# Swaps in a minibinder against a bacterial MerR-family regulator

The target is a bacterial transcriptional regulator of the MerR family.

Target sequence: MLINELSKRTGITSHTIRFYEKSGLIKGNRDDTVKSNNYFHYDEETVDKLELIRDAKAIGYTISEIAQLIEAWYSNTFSKDEKVAFLDEKLSSLDQKIKDLKEMKNLISQYKKDVLNDEC

Starting binder sequence: HMTEKERKEAERKFLTIAINRAEAGRAVVQQALKQPSKFSKDEREDLQNSNDTADLQIGKLKKQLKAVQ

The predicted pose of the binder on its target:
Amino acid sequence: MLINELSKRTGITSHTIRFYEKSGLIKGNRDDTVKSNNYFHYDEETVDKLELIRDAKAIGYTISEIAQLIEAWYSNTFSKDEKVAFLDEKLSSLDQKIKDLKEMKNLISQYKKDVLNDEC
Amino acid sequence: HMTEKERKEAERKFLTIAINRAEAGRAVVQQALKQPSKFSKDEREDLQNSNDTADLQIGKLKKQLKAVQ
């Protein structure tokens, strides 16, 4: 499929798909039957990779971490324990972010108390 | 139930694999940054932030590996 169909199927803009391709996270194939044609073709695995990239970005994975996710899930070189450990690293990072957000909430709650008590 | 020697050796192996994976992921970003004109300003910032985060993670893993030895 061409990039326009890939964009429709994934809900990811063609611009963003091009960014992931230029970054090396996905690859298209050139049609060898048309010498002057620079249009790339993408397969169903690329749809799956783009959905993985979209979901991972929403979770807060970096491009470098997404490259690791693609390698782990598509190269079949990671053991079950290695996949679990990779996910546990992200869970630990998210736990730290939750702790930091709780501290920010507490600070705002104190400012609110100060306003309510005419201490602002 | 693992001995202390076996636990340390398993941790060293785990950390070495994690460092190699993180370096491979950083290499993807570093390769992209060799041609910065292919990217918008926001895209270059995203790639740079990813590289900087990977540098910090690799640094932490290497310190942990050194501490196990």

All structures and binding outcomes here are computational predictions, and none has been measured.

## 1. V28K/E43I

V28K/E43I within the binding region strongly disfavors predicted binding. In the parent sequence, V28 on the first helix rests against target A67, while E43 on the second hydrogen-bonds to target H15 and lies against target F19. The variant has no reliable modelled pose. Charging a nonpolar contact and removing a hydrogen-bonding group could each be responsible.

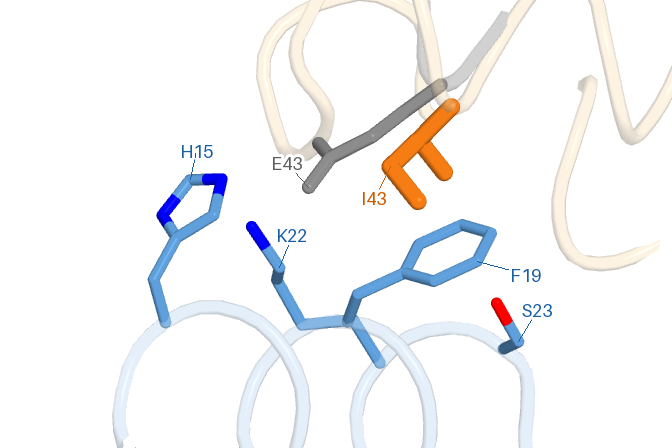
E43I, laid onto the parent's pose, near target H15, F19, K22 and S23, with the old side chain gray, the new one orange and target residues blue. Throughout, dashed lines are the polar contacts of just the one model drawn; the text follows the consensus of the predictions, so the two can differ.

## 2. V28W

The sequence containing V28W is predicted to bind far more loosely, and its placement on the target becomes uncertain. Tryptophan is hydrophobic like valine but much larger, so the space beside target A67 probably suits a compact, nonpolar side chain.

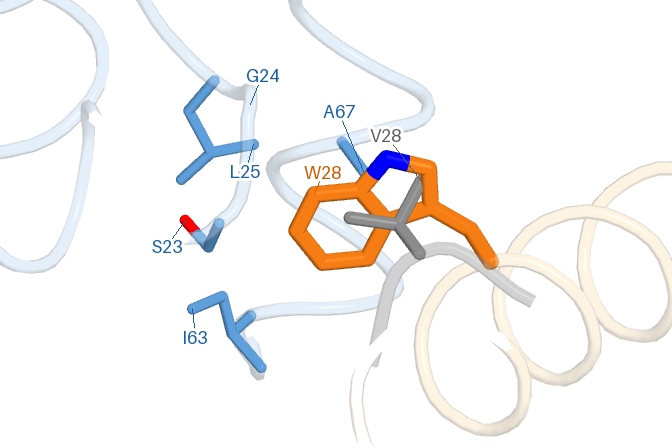
V28W with target S23, G24, L25, I63 and A67.

## 3. E43L

When you put E43L into the binder, predicted affinity falls sharply, and no dependable complex emerges. Leucine could in principle cover target F19, but it cannot hydrogen-bond to target H15. This suggests that the binder needs glutamate's polar tip here.

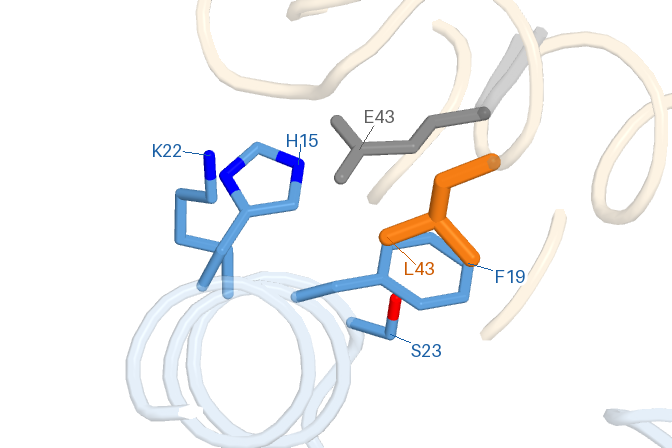
E43L, laid onto the parent's pose, near target H15, F19, K22 and S23.

## 4. A18V/A22N

A18V/A22N in the binder's first helix favors predicted binding. The original alanines only graze the target, A18 at E89 and A22 at S64 and Q68. Binder V18 still makes only light contact, with target A85 and E89, but N22 hydrogen-bonds to target E89. Binder R21 also gains a hydrogen bond to target Q68 and settles against Q68 and F86.

The new polar contacts plausibly explain the gain, though neither swap is tested alone. Both are carried into the parent sequence.

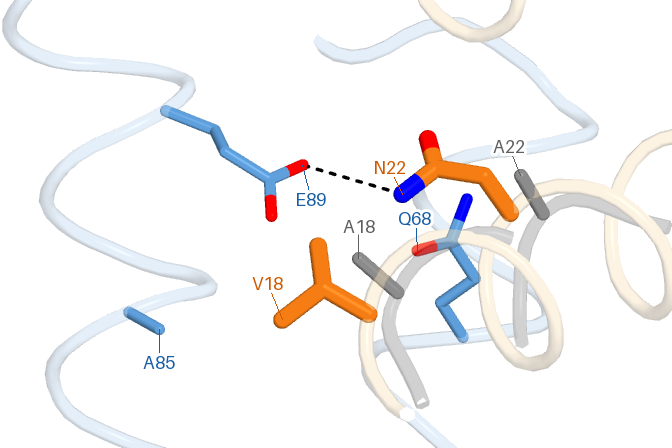
A22N and A18V with target Q68, A85 and E89.

## 5. R21L/E43I

The sequence containing R21L/E43I is expected to bind much more loosely, with no trustworthy pose. Binder R21 lies along target Q68, F78 and F86, hydrogen-bonds to Q68 and forms a salt bridge with E89. Leucine lacks both its reach and its charge. However, E43I also removes the group that bonds to target H15, so the cost of R21L itself is unknown.

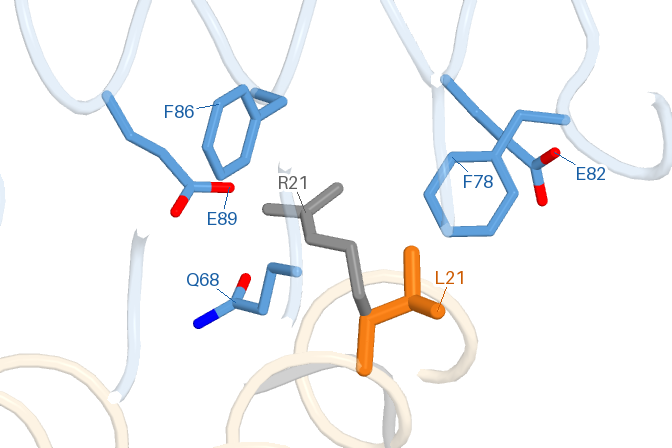
R21L, laid onto the parent's pose, near target Q68, F78, E82, F86 and E89.

## 6. E43D/S50D

With E43D/S50D in the binder, predicted affinity drops steeply and the binding mode is unresolved. Aspartate keeps the charge of binder E43 but may be too short to reach target H15. Binder S50, on the second helix, hydrogen-bonds to the backbone of target I63 and S64, a close approach where a larger, charged group may fit poorly. Either swap could account for the loss.

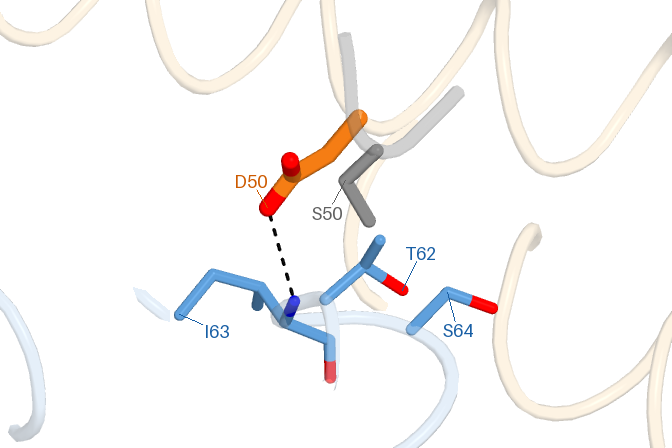
S50D with target T62, I63 and S64.

## 7. R26K/L47G

R26K/L47G heavily disfavors binding in the prediction, which finds no convincing arrangement of the chains. Binder R26 bonds to target S64 through its backbone, which lysine retains. Binder L47 sits against target F19 and I63, and glycine removes that hydrophobic contact while tending to destabilize a helix. L47G is the likelier cause on chemical grounds, but it is not isolated.

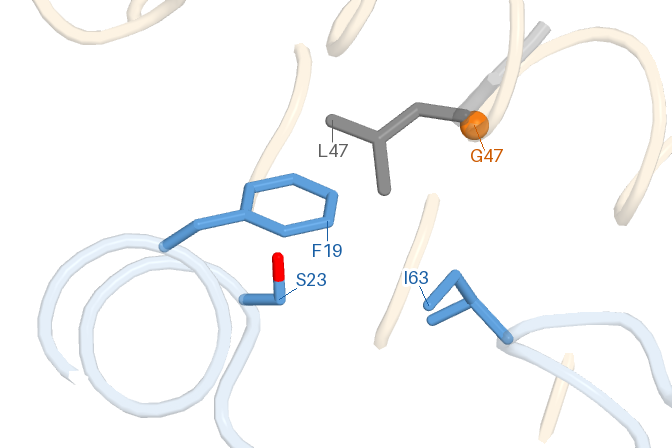
L47G, laid onto the parent's pose, near target F19, S23 and I63.

## 8. F14K/T53Q

The sequence containing F14K/T53Q is predicted to bind more tightly. Binder F14, on the first helix, lies against target D81, E82 and A85, whereas K14 has no persistent partner. On the second helix, Q53 touches target T62 just as T53 does. Binder I17 loses its contact with target E82, and L47 its contact with target I63.

These contacts do not explain the gain. Lysine may suit the acidic surroundings, and glutamine generally favors a helix more than threonine does. Both swaps join the parent sequence.

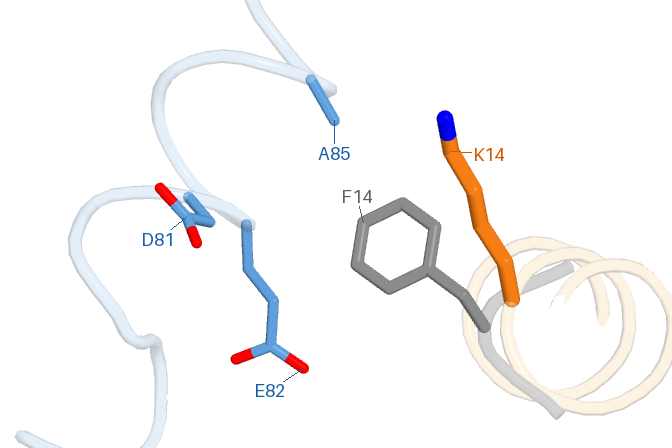
F14K with target D81, E82 and A85.

## 9. Q69N

When you put Q69N into the binder, predicted affinity holds about level. Neither amide makes lasting contact with the target from this C-terminal position, so shortening the side chain probably matters little. The parent sequence keeps Q69.

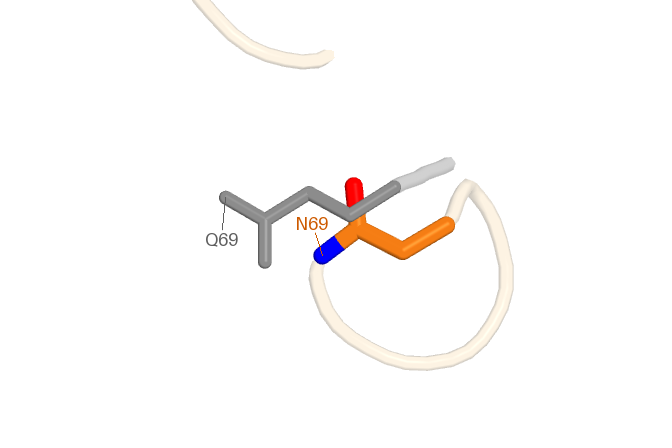
Q69N, with no target residue close enough to be drawn.

## 10. L47R/S50D

L47R/S50D within the binding region strongly disfavors predicted binding and leaves the pose in doubt. Arginine replaces the leucine touching target F19, and aspartate replaces the serine bonded to the backbone of target I63 and S64. Burying charges at these sites is probably costly. Both variants with S50D fare badly, but each carries another swap.

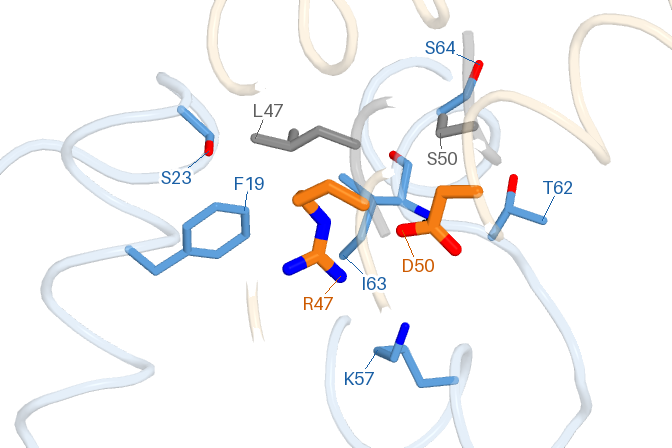
S50D and L47R with target F19, S23, K57, T62, I63 and S64.

## 11. N22D

The sequence containing N22D is expected to bind more loosely. In the current parent sequence, binder N22 hydrogen-bonds to target Q68. Aspartate has nearly the same shape, but it loses that bond and places a negative charge near target E89. Repulsion and the loss of the amide's hydrogen-bond donor are both likely contributors.

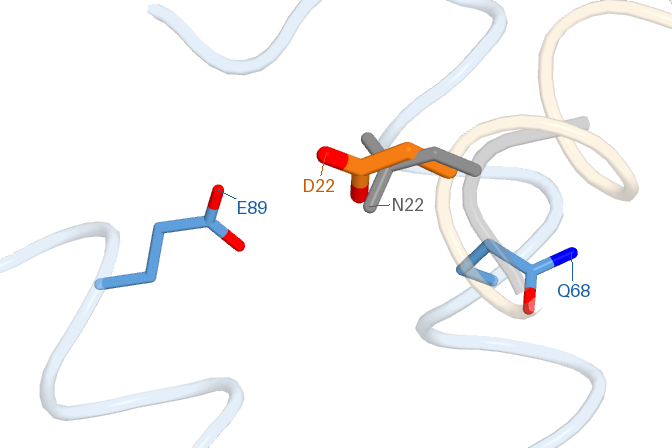
N22D with target Q68 and E89.

## 12. G25R/D46E

Put G25R/D46E into the binder and predicted affinity falls a long way. Binder G25, on the first helix, makes a backbone hydrogen bond to target S64. R25 instead lies across target S64, E65 and Q68, hydrogen-bonding to Q68 and pairing with E89. On the second helix, E46 keeps the salt bridge that D46 makes with target K57 and adds contact with target F19 and I63.

Binder N22 gains a bond to target E89, and L47 regains target I63. But binder R21 loses its hold on target Q68 and F86 while picking up a salt bridge with target E82. The new arginine appears to displace R21, so added contacts need not mean a better fit.

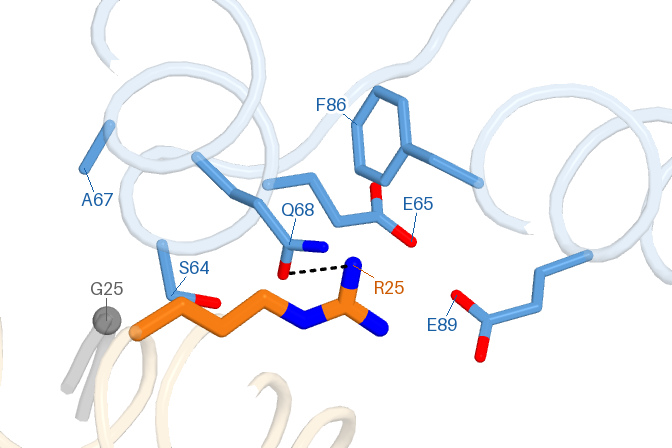
G25R with target S64, E65, A67, Q68, F86 and E89.

## 13. D46E

D46E on its own favors predicted binding. Glutamate preserves the salt bridge to target K57, and its extra methylene lets it lie against target F19 and I63, apparently adding nonpolar contact without giving up the charge pair. The parent sequence takes on E46. Since the previous variant differs from this one only by G25R, its large loss points to that swap.

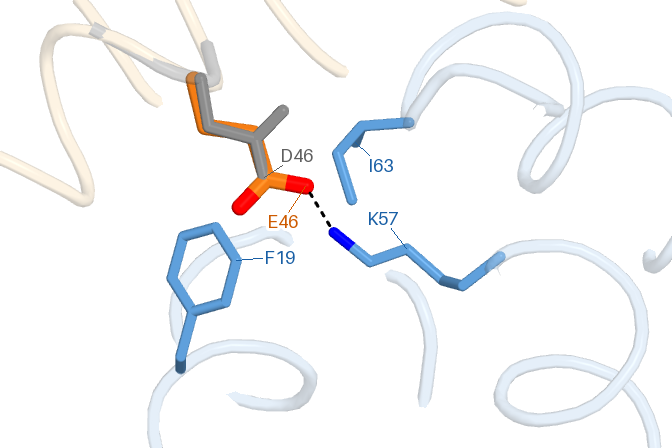
D46E with target F19, K57 and I63.

## 14. K38R/E46K

The sequence containing K38R/E46K is predicted to bind more loosely. In the loop between the binder's helices, R38 keeps the backbone hydrogen bond that K38 makes to target K22 and also leans against that residue. Binder K46 gives up the contacts with target F19 and I63 and faces target K57 with a like charge. The charge reversal is the more plausible cause, although the swaps are not separated.

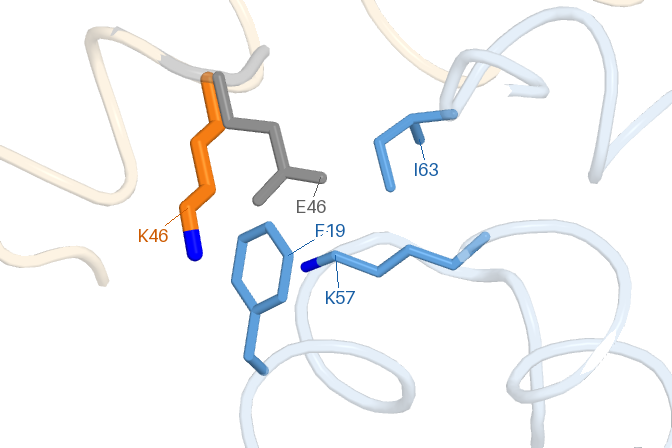
E46K with target F19, K57 and I63.

## 15. L47V

When you put L47V into the binder, predicted affinity falls. Valine still touches target F19, and binder V28 gains a contact with target G24, so the contacts give no clear reason. Valine is shorter, branches next to the backbone and suits helices less well, so it may fill this site less snugly.

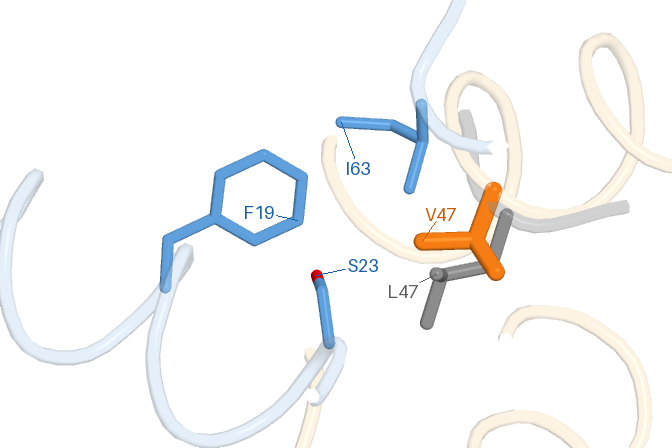
L47V with target F19, S23 and I63.

## 16. F39I

F39I in the binder's loop greatly disfavors predicted binding. Binder F39 spreads across target F19, K22 and S23, while isoleucine only brushes F19 and K22. Hydrophobic character alone seems insufficient, and the broad, flat ring is probably what covers this surface.

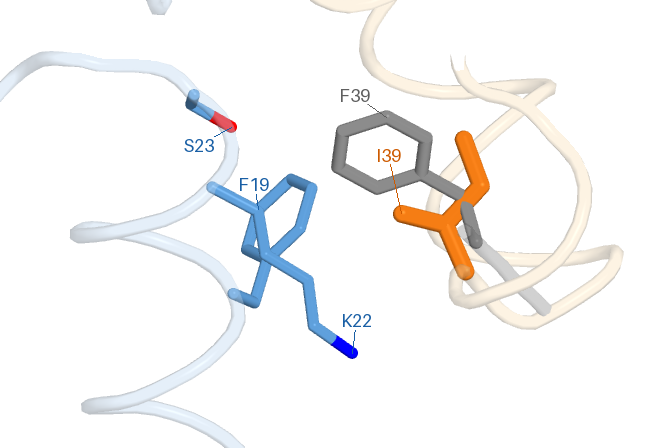
F39I with target F19, K22 and S23.

## 17. R21F/L47A

The sequence containing R21F/L47A is expected to bind far more loosely. Binder F21 nestles among target E71, A72, F78, E82, K83 and F86, but lacks arginine's hydrogen bond to target Q68 and salt bridge to E89. Binder A47 loses target F19 and only skims I63.

Binder I17, V18 and N22 come to rest against target A85, E89 and Q68, respectively, while G25 loses its backbone bond to target S64. The extra packing seems a poor exchange for what is lost, though the blame cannot be divided between the swaps.

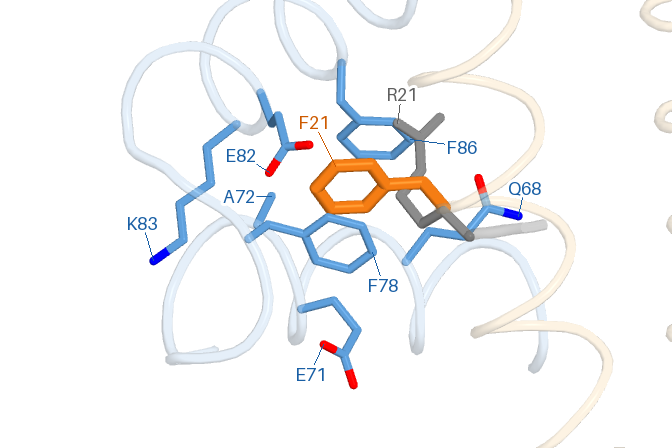
R21F with target Q68, E71, A72, F78, E82, K83 and F86.

## 18. I17E/L47F

With I17E/L47F in the binder, predicted affinity drops sharply. I17, on the first helix, lightly touches target E82, and glutamate puts a like charge beside it. Binder F47 keeps contact with target F19 and extends to S23 and I63. Repulsion at binder position 17 is a reasonable explanation, but the larger ring at 47 could also crowd the interface.

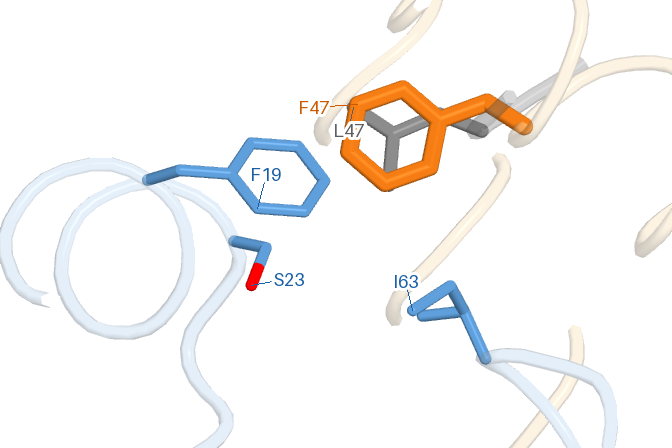
L47F with target F19, S23 and I63.

## What the predictions favor

The best design is the variant from section 13, carrying F14K/A18V/A22N/D46E/T53Q. It is predicted to bind far better than the starting binder, and its interface is modelled with confidence.

Final binder sequence: HMTEKERKEAERKKLTIVINRNEAGRAVVQQALKQPSKFSKDEREELQNSNDQADLQIGKLKKQLKAVQ

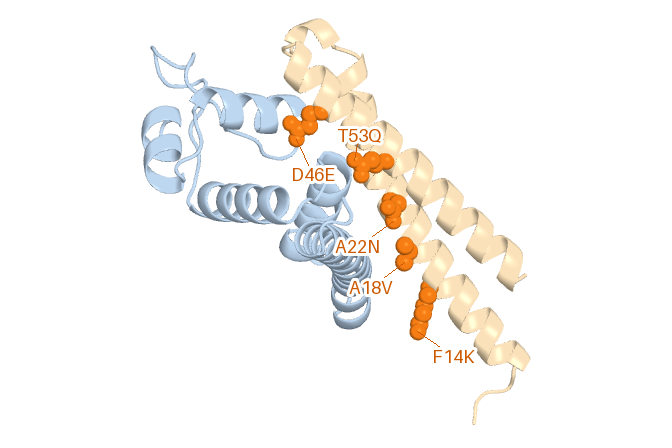
The whole final complex, with the target pale blue, the binder pale orange and side chains that differ from the start as orange spheres.

Around target F19, the predictions favor an aromatic ring at binder position 39, leucine at 47 and glutamates at 43 and 46. Each glutamate combines contact with that target ring and a polar partner, target H15 for E43 and target K57 for E46.

Near target I63, S64 and A67, they favor compact binder residues: glycine at 25, valine at 28 and probably serine at 50. Binder V29, the backbone bonds of R26 and K38, and Q53 against target T62 add further support.

At target Q68, F78, F86 and E89, the favored arrangement is a binder arginine at 21 beside a neutral amide at 22. The case for R21, like that for S50, rests on contacts and paired swaps only. The binder can do without F14, and its C-terminal residue seems to matter little.

The predictions argue against bulk at binder positions 25 and 28, smaller aliphatic side chains at 39 and 47, and a purely hydrophobic residue at 43. They also discourage acidic groups facing target E89 and, less certainly, acidic groups near target E82 or basic ones near target K57.